A nanobody against a fish PDZ domain, substitution by substitution

The starting design is a 116-residue nanobody, modelled with its CDR3 loop and part of its framework against a helix and neighbouring loops of a PDZ domain-containing protein from teleost fish. All structures and binding effects described here are computed, and it would take experiments to confirm them.

Target sequence: MGTGDYICVTVHGGAPWGFSLREGEGDAYRRLQVYQVEGGGHASLAGICEGDEVVSLNGESCGELSLPKAYALIDASVDCLQLLVKR

Starting nanobody: EVQLVESGGGLVQAGGSLRLSCAASGSISGFLKVGWYRQAPGKQRVVVASINRDGKIVYSNSVKGRFTISRDNAKNTVYLQMNSLKPEDTAVYYCWLLDSDYNLYWGQGTQVTVSS

The predicted pose of the binder on its target:
């Protein structure tokens, strides 16, 4: 089993949030990962890192979410976006 | 499949008011969230206001105190009352719905133009 820390991150400032997601491959299939983080953007300032596995968005579990559905949750966020990530 | 039609936009002078309506083709009572986006020329679309299923309302800081979101589940309609309008509120306004399967729907939008 892999090891990693669970980290609760709150991104403030609204869209643009400054990161992108992708679906994982192999054993991580359907697990969502932070793919790119814009330097100096809201996510970067909040401590989101490329490669973080997104476990929840605003308290909603992401374990089986497709990428479009994860973006729907993100796009419905007004002023802040709360993530639980595994690093 | 849910279709949304926004209405109530138009030209108004600064300090004025408009009420936007969003008619949904089906029941809105089961959706996780309903809300409004706006998109100003050359800018990305941003959320203005939302109501979750439990009735919790959130506004962006730019409209707080001036705009009021509401819903009428019997009429399958979402409203946005916009008071004390400013030129920077000029945008296309879209209503949106997030269903329990995390699908997001929005309409074609209604133009709001606020002249100084």
């Amino acid at each position: 089993m892999g090891t990693g820390d669970y980290i609760c991150v709150t991104v403030h400032g609204g869209a643009p949030w400054g990161f992108s997601l992708r679906e994982g491959e192999g054993d991580a299939y359907r697990r969502l990962q932070v793919y790119q983080v814009e330097g100096g953007g809201h996510a970067s300032l909040a401590g989101i890192c490329e490669g973080d596995e997104v476990v929840s968005l605003n308290g909603e579990s992401c374990g089986e979410l497709s990428l479009p559905k994860a973006y729907a949750l993100i796009d419905a966020s007004v002023d802040c976006l709360q993530l639980l990530v595994k690093r | 499949e849910v279709q949304l039609v926004e209405s109530g936009g138009g030209l108004v002078q600064a300090g004025g008011s408009l009420r936007l309506s969003c008619a949904a083709s089906g029941s809105i009572s089961g959706f996780l969230k309903v809300g409004w986006y706006r998109q100003a020329p050359g800018k990305q679309r941003v959320v203005v206001a939302s109501i979750n299923r439990d009735g919790k309302i959130v506004y962006s800081n730019s409209v707080k105190g001036r705009f009021t979101i509401s819903r009428d589940n019997a009429k399958n309609t979402v409203y946005l009352q916009m008071n004390s309008l400013k030129p920077e509120d000029t945008a296309v306004y879209y209503c949106w719905l997030l269903d329990s399967d995390y699908n997001l729907y929005w309409g074609q939008g209604t133009q709001v133009t606020v002249s100084s």

Residues are numbered sequentially along each chain, without an antibody numbering scheme. In CDR3, the nanobody's W96 rests on target A76, L98 and L104 flank target A72, D101 makes a backbone hydrogen bond with target K69, and Y102 lies against target E60, L65, K69 and L73. Framework Y37 hydrogen-bonds to the backbone of target D75, while the nanobody's Q44, V47 and V58 reach target loop residues P16, S77 and V78. Each round alters the nanobody and compares it with the parent, the best design so far.

The first round tries Y102N, and predicted affinity falls sharply. The parent's tyrosine hydrogen-bonds to target E60 while lying against E60, L65, K69 and L73. Asparagine can also form hydrogen bonds, but it is much shorter and has no ring to cover that surface. The variant has no reliably modelled binding position, so there are no new contacts to inspect.

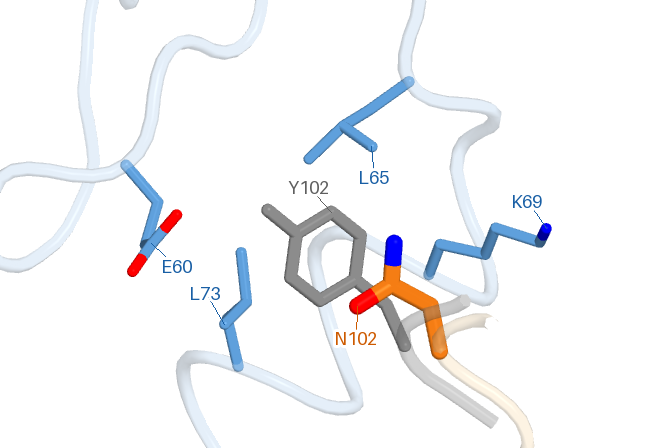
Y102N overlaid on the parent's pose near target E60, L65, K69 and L73, with the old side chain gray, the new one orange and target residues blue. Throughout, dashed lines are the polar contacts of just the one model drawn; only those that persist from model to model count as bonds in the text.

F31I+V34M, in CDR1, is predicted to impair binding severely. Neither original residue keeps steady contact with the target, and the variant cannot be placed with confidence. The contacts offer no explanation, though a change in how the loop is supported is possible.

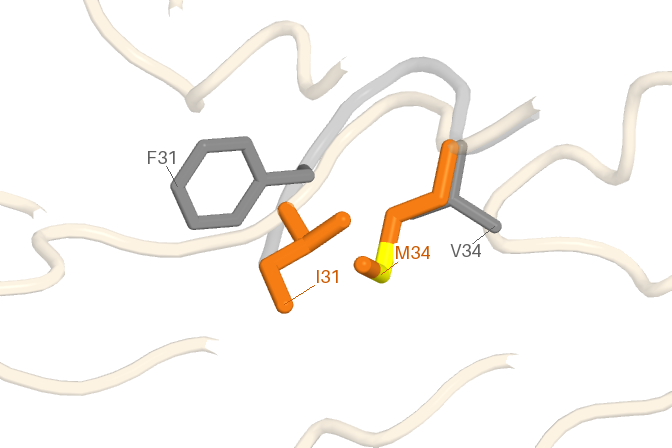
F31I+V34M overlaid on the parent's pose, with no target residue near enough to draw.

With S50T in CDR2, predicted affinity stays about level. Serine only grazes target V78, whereas threonine's extra methyl group settles against it. That small nonpolar contact brings no clear benefit, and the parent keeps its serine.

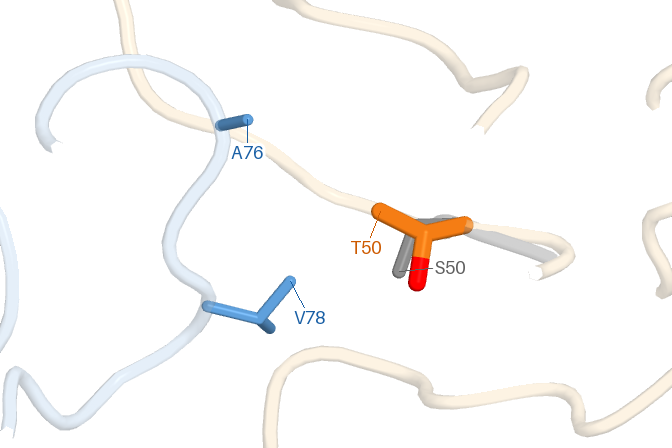
S50T beside target A76 and V78.

Next comes Y102K, and the modelled interface deteriorates badly. Lysine could in principle pair with target E60, but it replaces a flat ring with a flexible chain and brings a positive charge toward target K69. No dependable pose emerges, which suggests that an opposite charge for E60 cannot stand in for the tyrosine's packing.

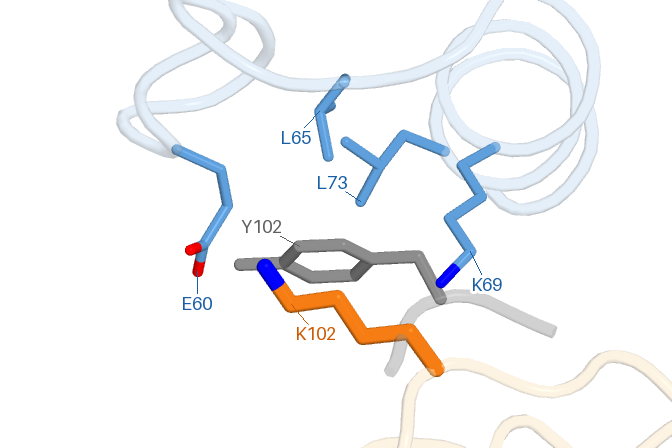
Y102K overlaid on the parent's pose among target E60, L65, K69 and L73.

Y102S is also predicted to impair binding heavily. Serine keeps a hydroxyl but lacks the ring that holds it out toward target E60 and covers L65 and L73. The variant's placement is again uncertain. The shared loss in these replacements is broad nonpolar surface, making that the likely cause.

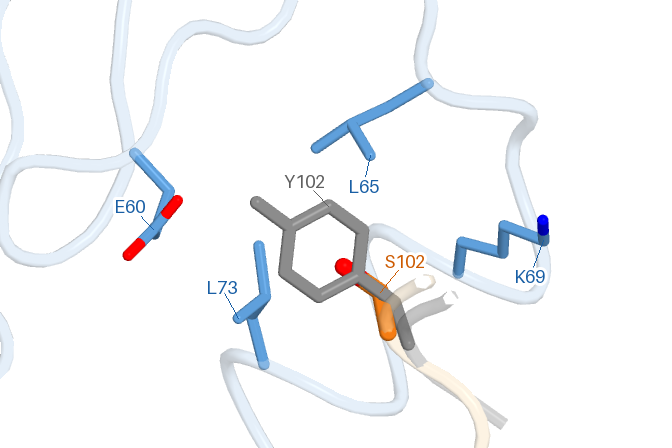
Y102S with target E60, L65, K69 and L73.

Under D101E+N103L+L104F, all in CDR3, predicted affinity falls. In the parent, D101 makes its backbone hydrogen bond with target K69, N103 brushes the same lysine, and L104 sits on target A72. The substitutions lengthen the acid, remove a polar amide and enlarge the leucine to a ring. Without a trustworthy pose, the loss cannot be traced to any one of them.

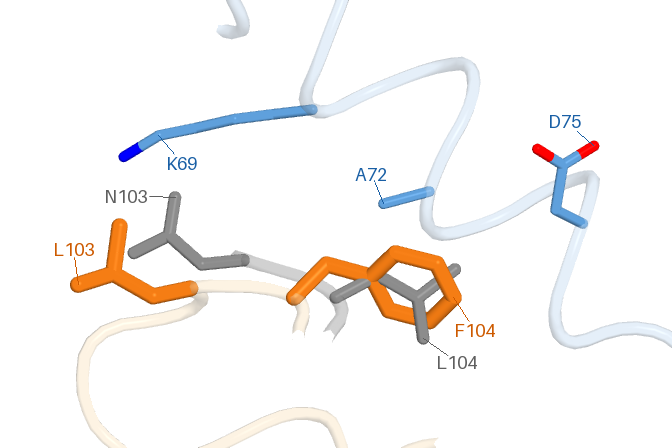
N103L and L104F overlaid on the parent's pose near target K69, A72 and D75.

The pair L32K+V58A is predicted to improve binding. In CDR1, L32 has no lasting target contact, but lysine there forms a salt bridge with target E60. In CDR2, the smaller alanine still meets target V78, as valine did. The new charge pair is a plausible source of the gain, although neither substitution is tested alone. Both enter the parent.

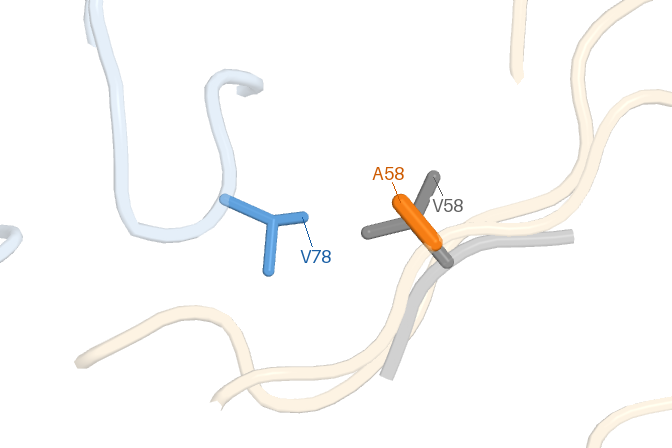
V58A next to target V78.

W96I leaves the modelled interface about as good as before. Tryptophan rests on target A76, while the smaller isoleucine hardly reaches it. Losing most of that contact at no clear cost hints that tryptophan's bulk is not especially useful here. The parent is unchanged.

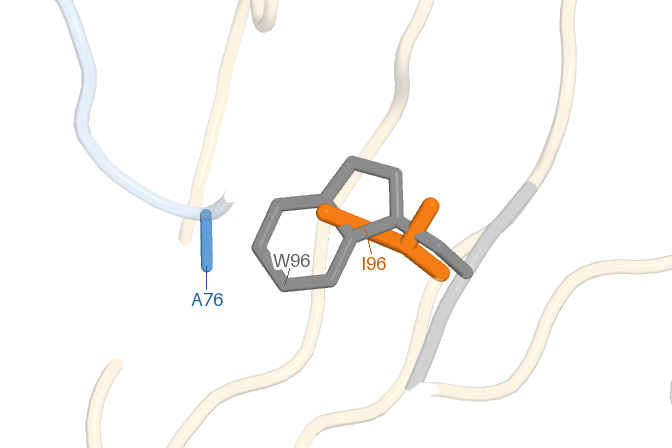
W96I facing target A76.

K32R+N103D makes little difference to predicted affinity. Arginine preserves lysine's salt bridge to target E60, and aspartate turns a glancing contact with target K69 into another salt bridge. Exposed charge pairs must compete with water, which may be why adding one achieves so little. Neither substitution is kept.

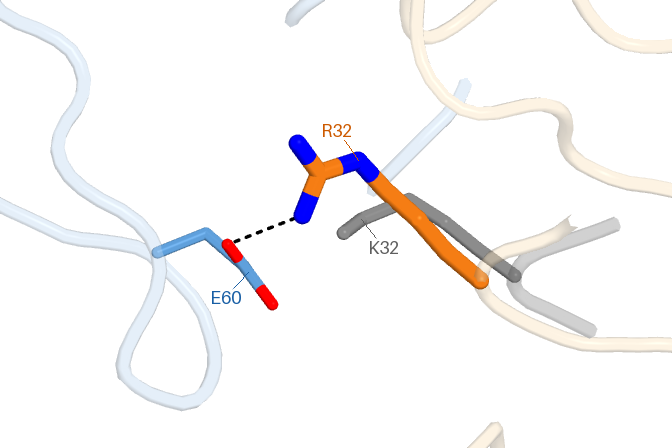
K32R alongside target E60.

With W96F, the modelled interface improves. Phenylalanine lies against target A76 just as tryptophan does, so the position gains no new partner. A single ring may be a good compromise, retaining the contact that isoleucine mostly loses while taking up less room than tryptophan. F96 is carried forward.

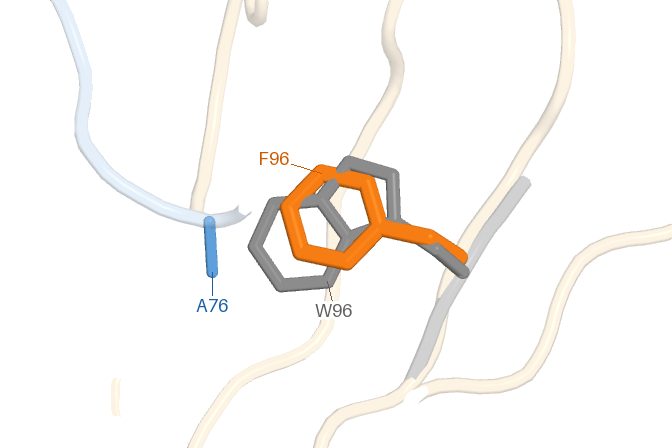
W96F facing target A76.

Predicted affinity drops with K32R+Y102E. Glutamate still lies against target L65, K69 and L73, but it puts a negative charge close to target E60, where tyrosine offered a hydrogen bond. Arginine at 32 now only skims E60 and L73, and the salt bridge is gone. Since arginine formed that bridge in the earlier pairing, repulsion from the new glutamate is the likelier problem.

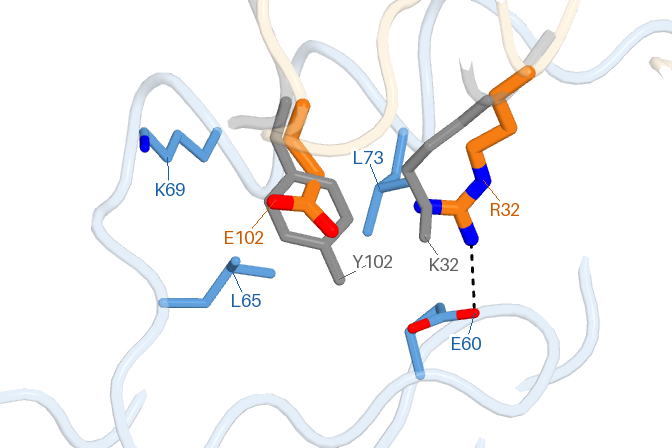
K32R+Y102E with target E60, L65, K69 and L73.

The combination S50A+Y59Q+Y102F raises predicted affinity. Phenylalanine gives up the hydrogen bond to target E60 but keeps the ring against E60, L65, K69 and L73. In CDR2, alanine at 50 grazes target V78 as serine did, and glutamine at 59 lightly touches target D79 as well as V78. The gain belongs to the group, but it shows that the hydroxyl at 102 is dispensable in this setting. All three join the parent.

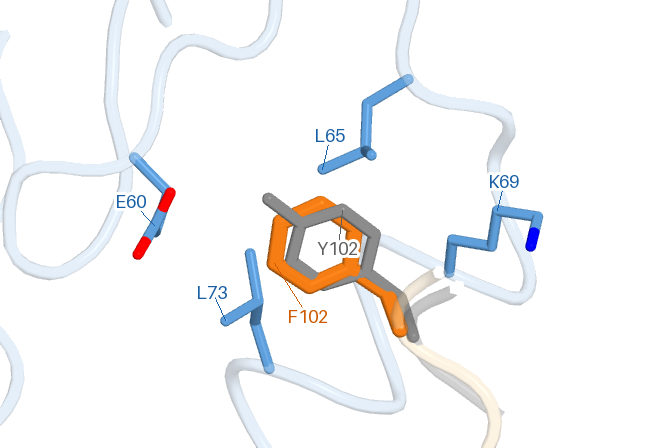
Y102F among target E60, L65, K69 and L73.

L104I is predicted to impair binding. Both side chains rest on target A72, so the contacts alone do not explain the loss. Isoleucine has the same size as leucine but branches nearer the backbone, which may suit the loop or the helix surface less well. Leucine stays.

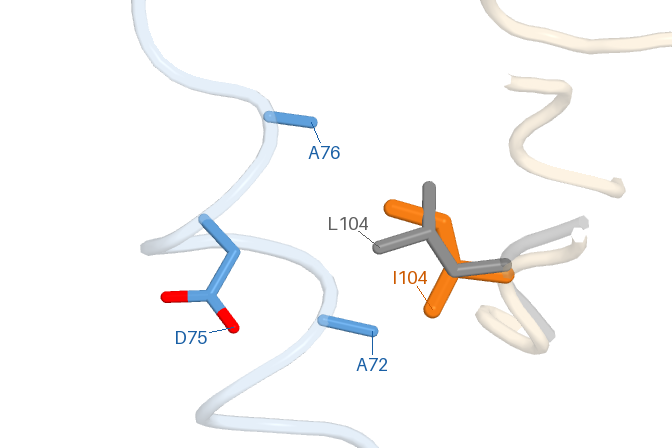
L104I beside target A72, D75 and A76.

With K32Q+N103G+L104F, the modelled interface deteriorates sharply. Neutral glutamine loses the salt bridge and only brushes target E60, glycine gives up the light contact with target K69, and phenylalanine still meets target A72. Elsewhere in the nanobody, D101 gains a salt bridge to K69, but Y37 loses its hydrogen bond to the backbone of target D75. The effects thus reach beyond the substituted positions, and the new charge pair does not make up for them.

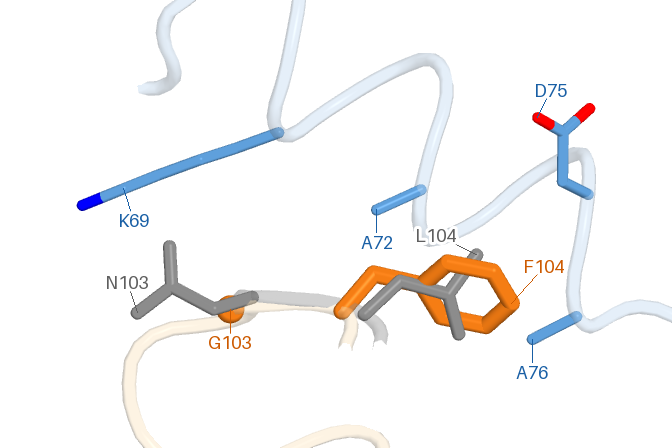
N103G and L104F near target K69, A72, D75 and A76.

Predicted affinity falls steeply for K33H+F102Q+L104V. The parent's K33, in CDR1, lies against target A76 and hydrogen-bonds to its backbone, which the shorter histidine may not reach. Glutamine removes the ring at 102, and valine shortens the side chain facing target A72. No convincing pose is found, and with three contact sites altered together their shares cannot be separated.

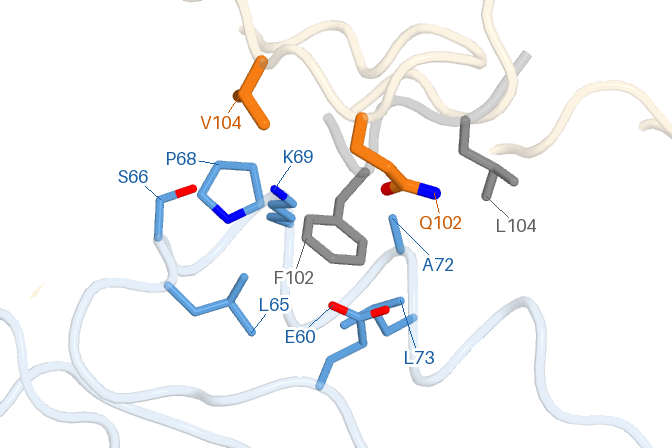
F102Q and L104V overlaid on the parent's pose, with target residues including E60, L65, K69, A72 and L73.

F31A is predicted to improve binding. Neither phenylalanine nor alanine at this CDR1 position touches the target consistently, so any explanation is indirect. Removing the ring might help the loop present neighbouring K32 and K33. The earlier isoleucine here came paired with V34M, so it cannot tell us whether smaller is generally better. A31 is retained.

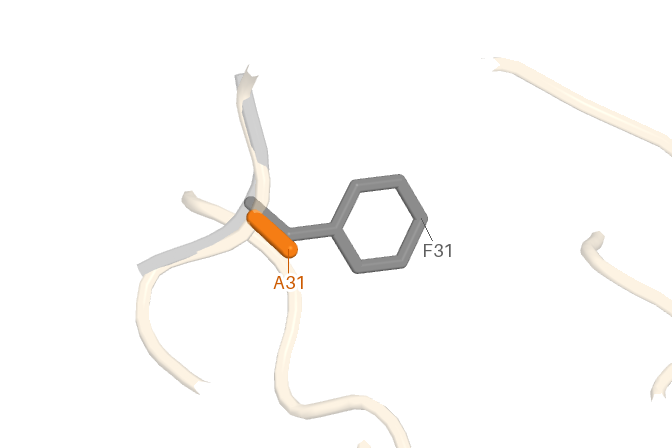
F31A, with no target residue close enough to be shown.

On the reversion F96W, the modelled interface deteriorates. Tryptophan still contacts target A76, but the nanobody's K33 no longer packs against A76, and its V47 loses packing with target A76 and S77. The larger ring system may keep these neighbours from closing in on the target, consistent with the earlier gain from W96F. The parent keeps phenylalanine.

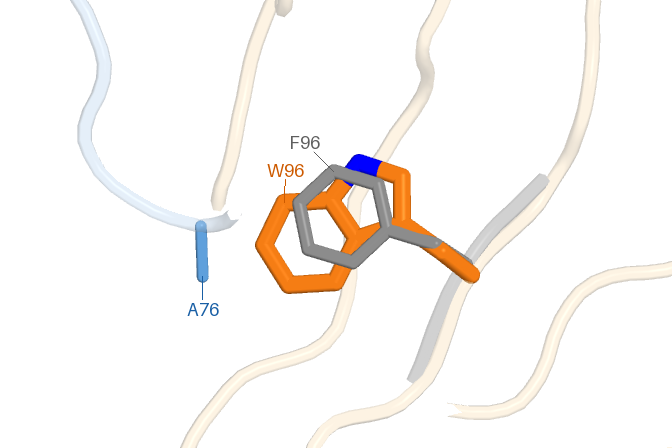
F96W against target A76.

The best design overall carries F31A+L32K+S50A+V58A+Y59Q+W96F+Y102F. Its predicted binding is far better than the starting design's, and its interface is modelled with confidence.

Final nanobody: EVQLVESGGGLVQAGGSLRLSCAASGSISGAKKVGWYRQAPGKQRVVVAAINRDGKIAQSNSVKGRFTISRDNAKNTVYLQMNSLKPEDTAVYYCFLLDSDFNLYWGQGTQVTVSS

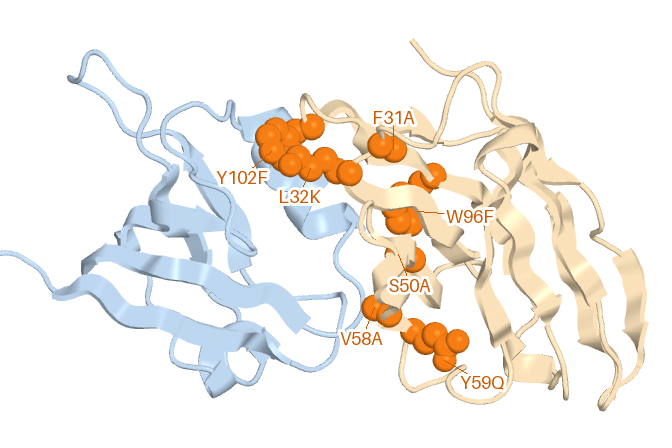
The final complex, with the target pale blue, the nanobody pale orange and side chains that differ from the start as orange spheres.

For this target, the predictions favor compact nonpolar packing along the helix, with a few well-placed polar contacts. Nanobody position 102 needs an aromatic ring across target E60, L65, K69 and L73, and the hydroxyl appears optional. Position 96 does best with phenylalanine over target A76, while leucines at 98 and 104 cover target A72. A positive side chain at 32 pairs with target E60.

The favored design also keeps nanobody K33 and Y37 hydrogen-bonded to the backbone of target A76 and D75 respectively, along with the backbone bond between its D101 and target K69. Nanobody Q44, V46, V47 and A58 extend the interface over target P16, A15, S77 and V78, though these contacts are not individually tested. Alanine is preferred to phenylalanine at nanobody position 31.

The predictions argue against small, polar or charged residues at 102, against tryptophan at 96, and against swapping leucine for isoleucine at 104. An extra salt bridge to target K69 brings no evident gain in the combinations tried, and is a poor reason to disturb the packing along the helix.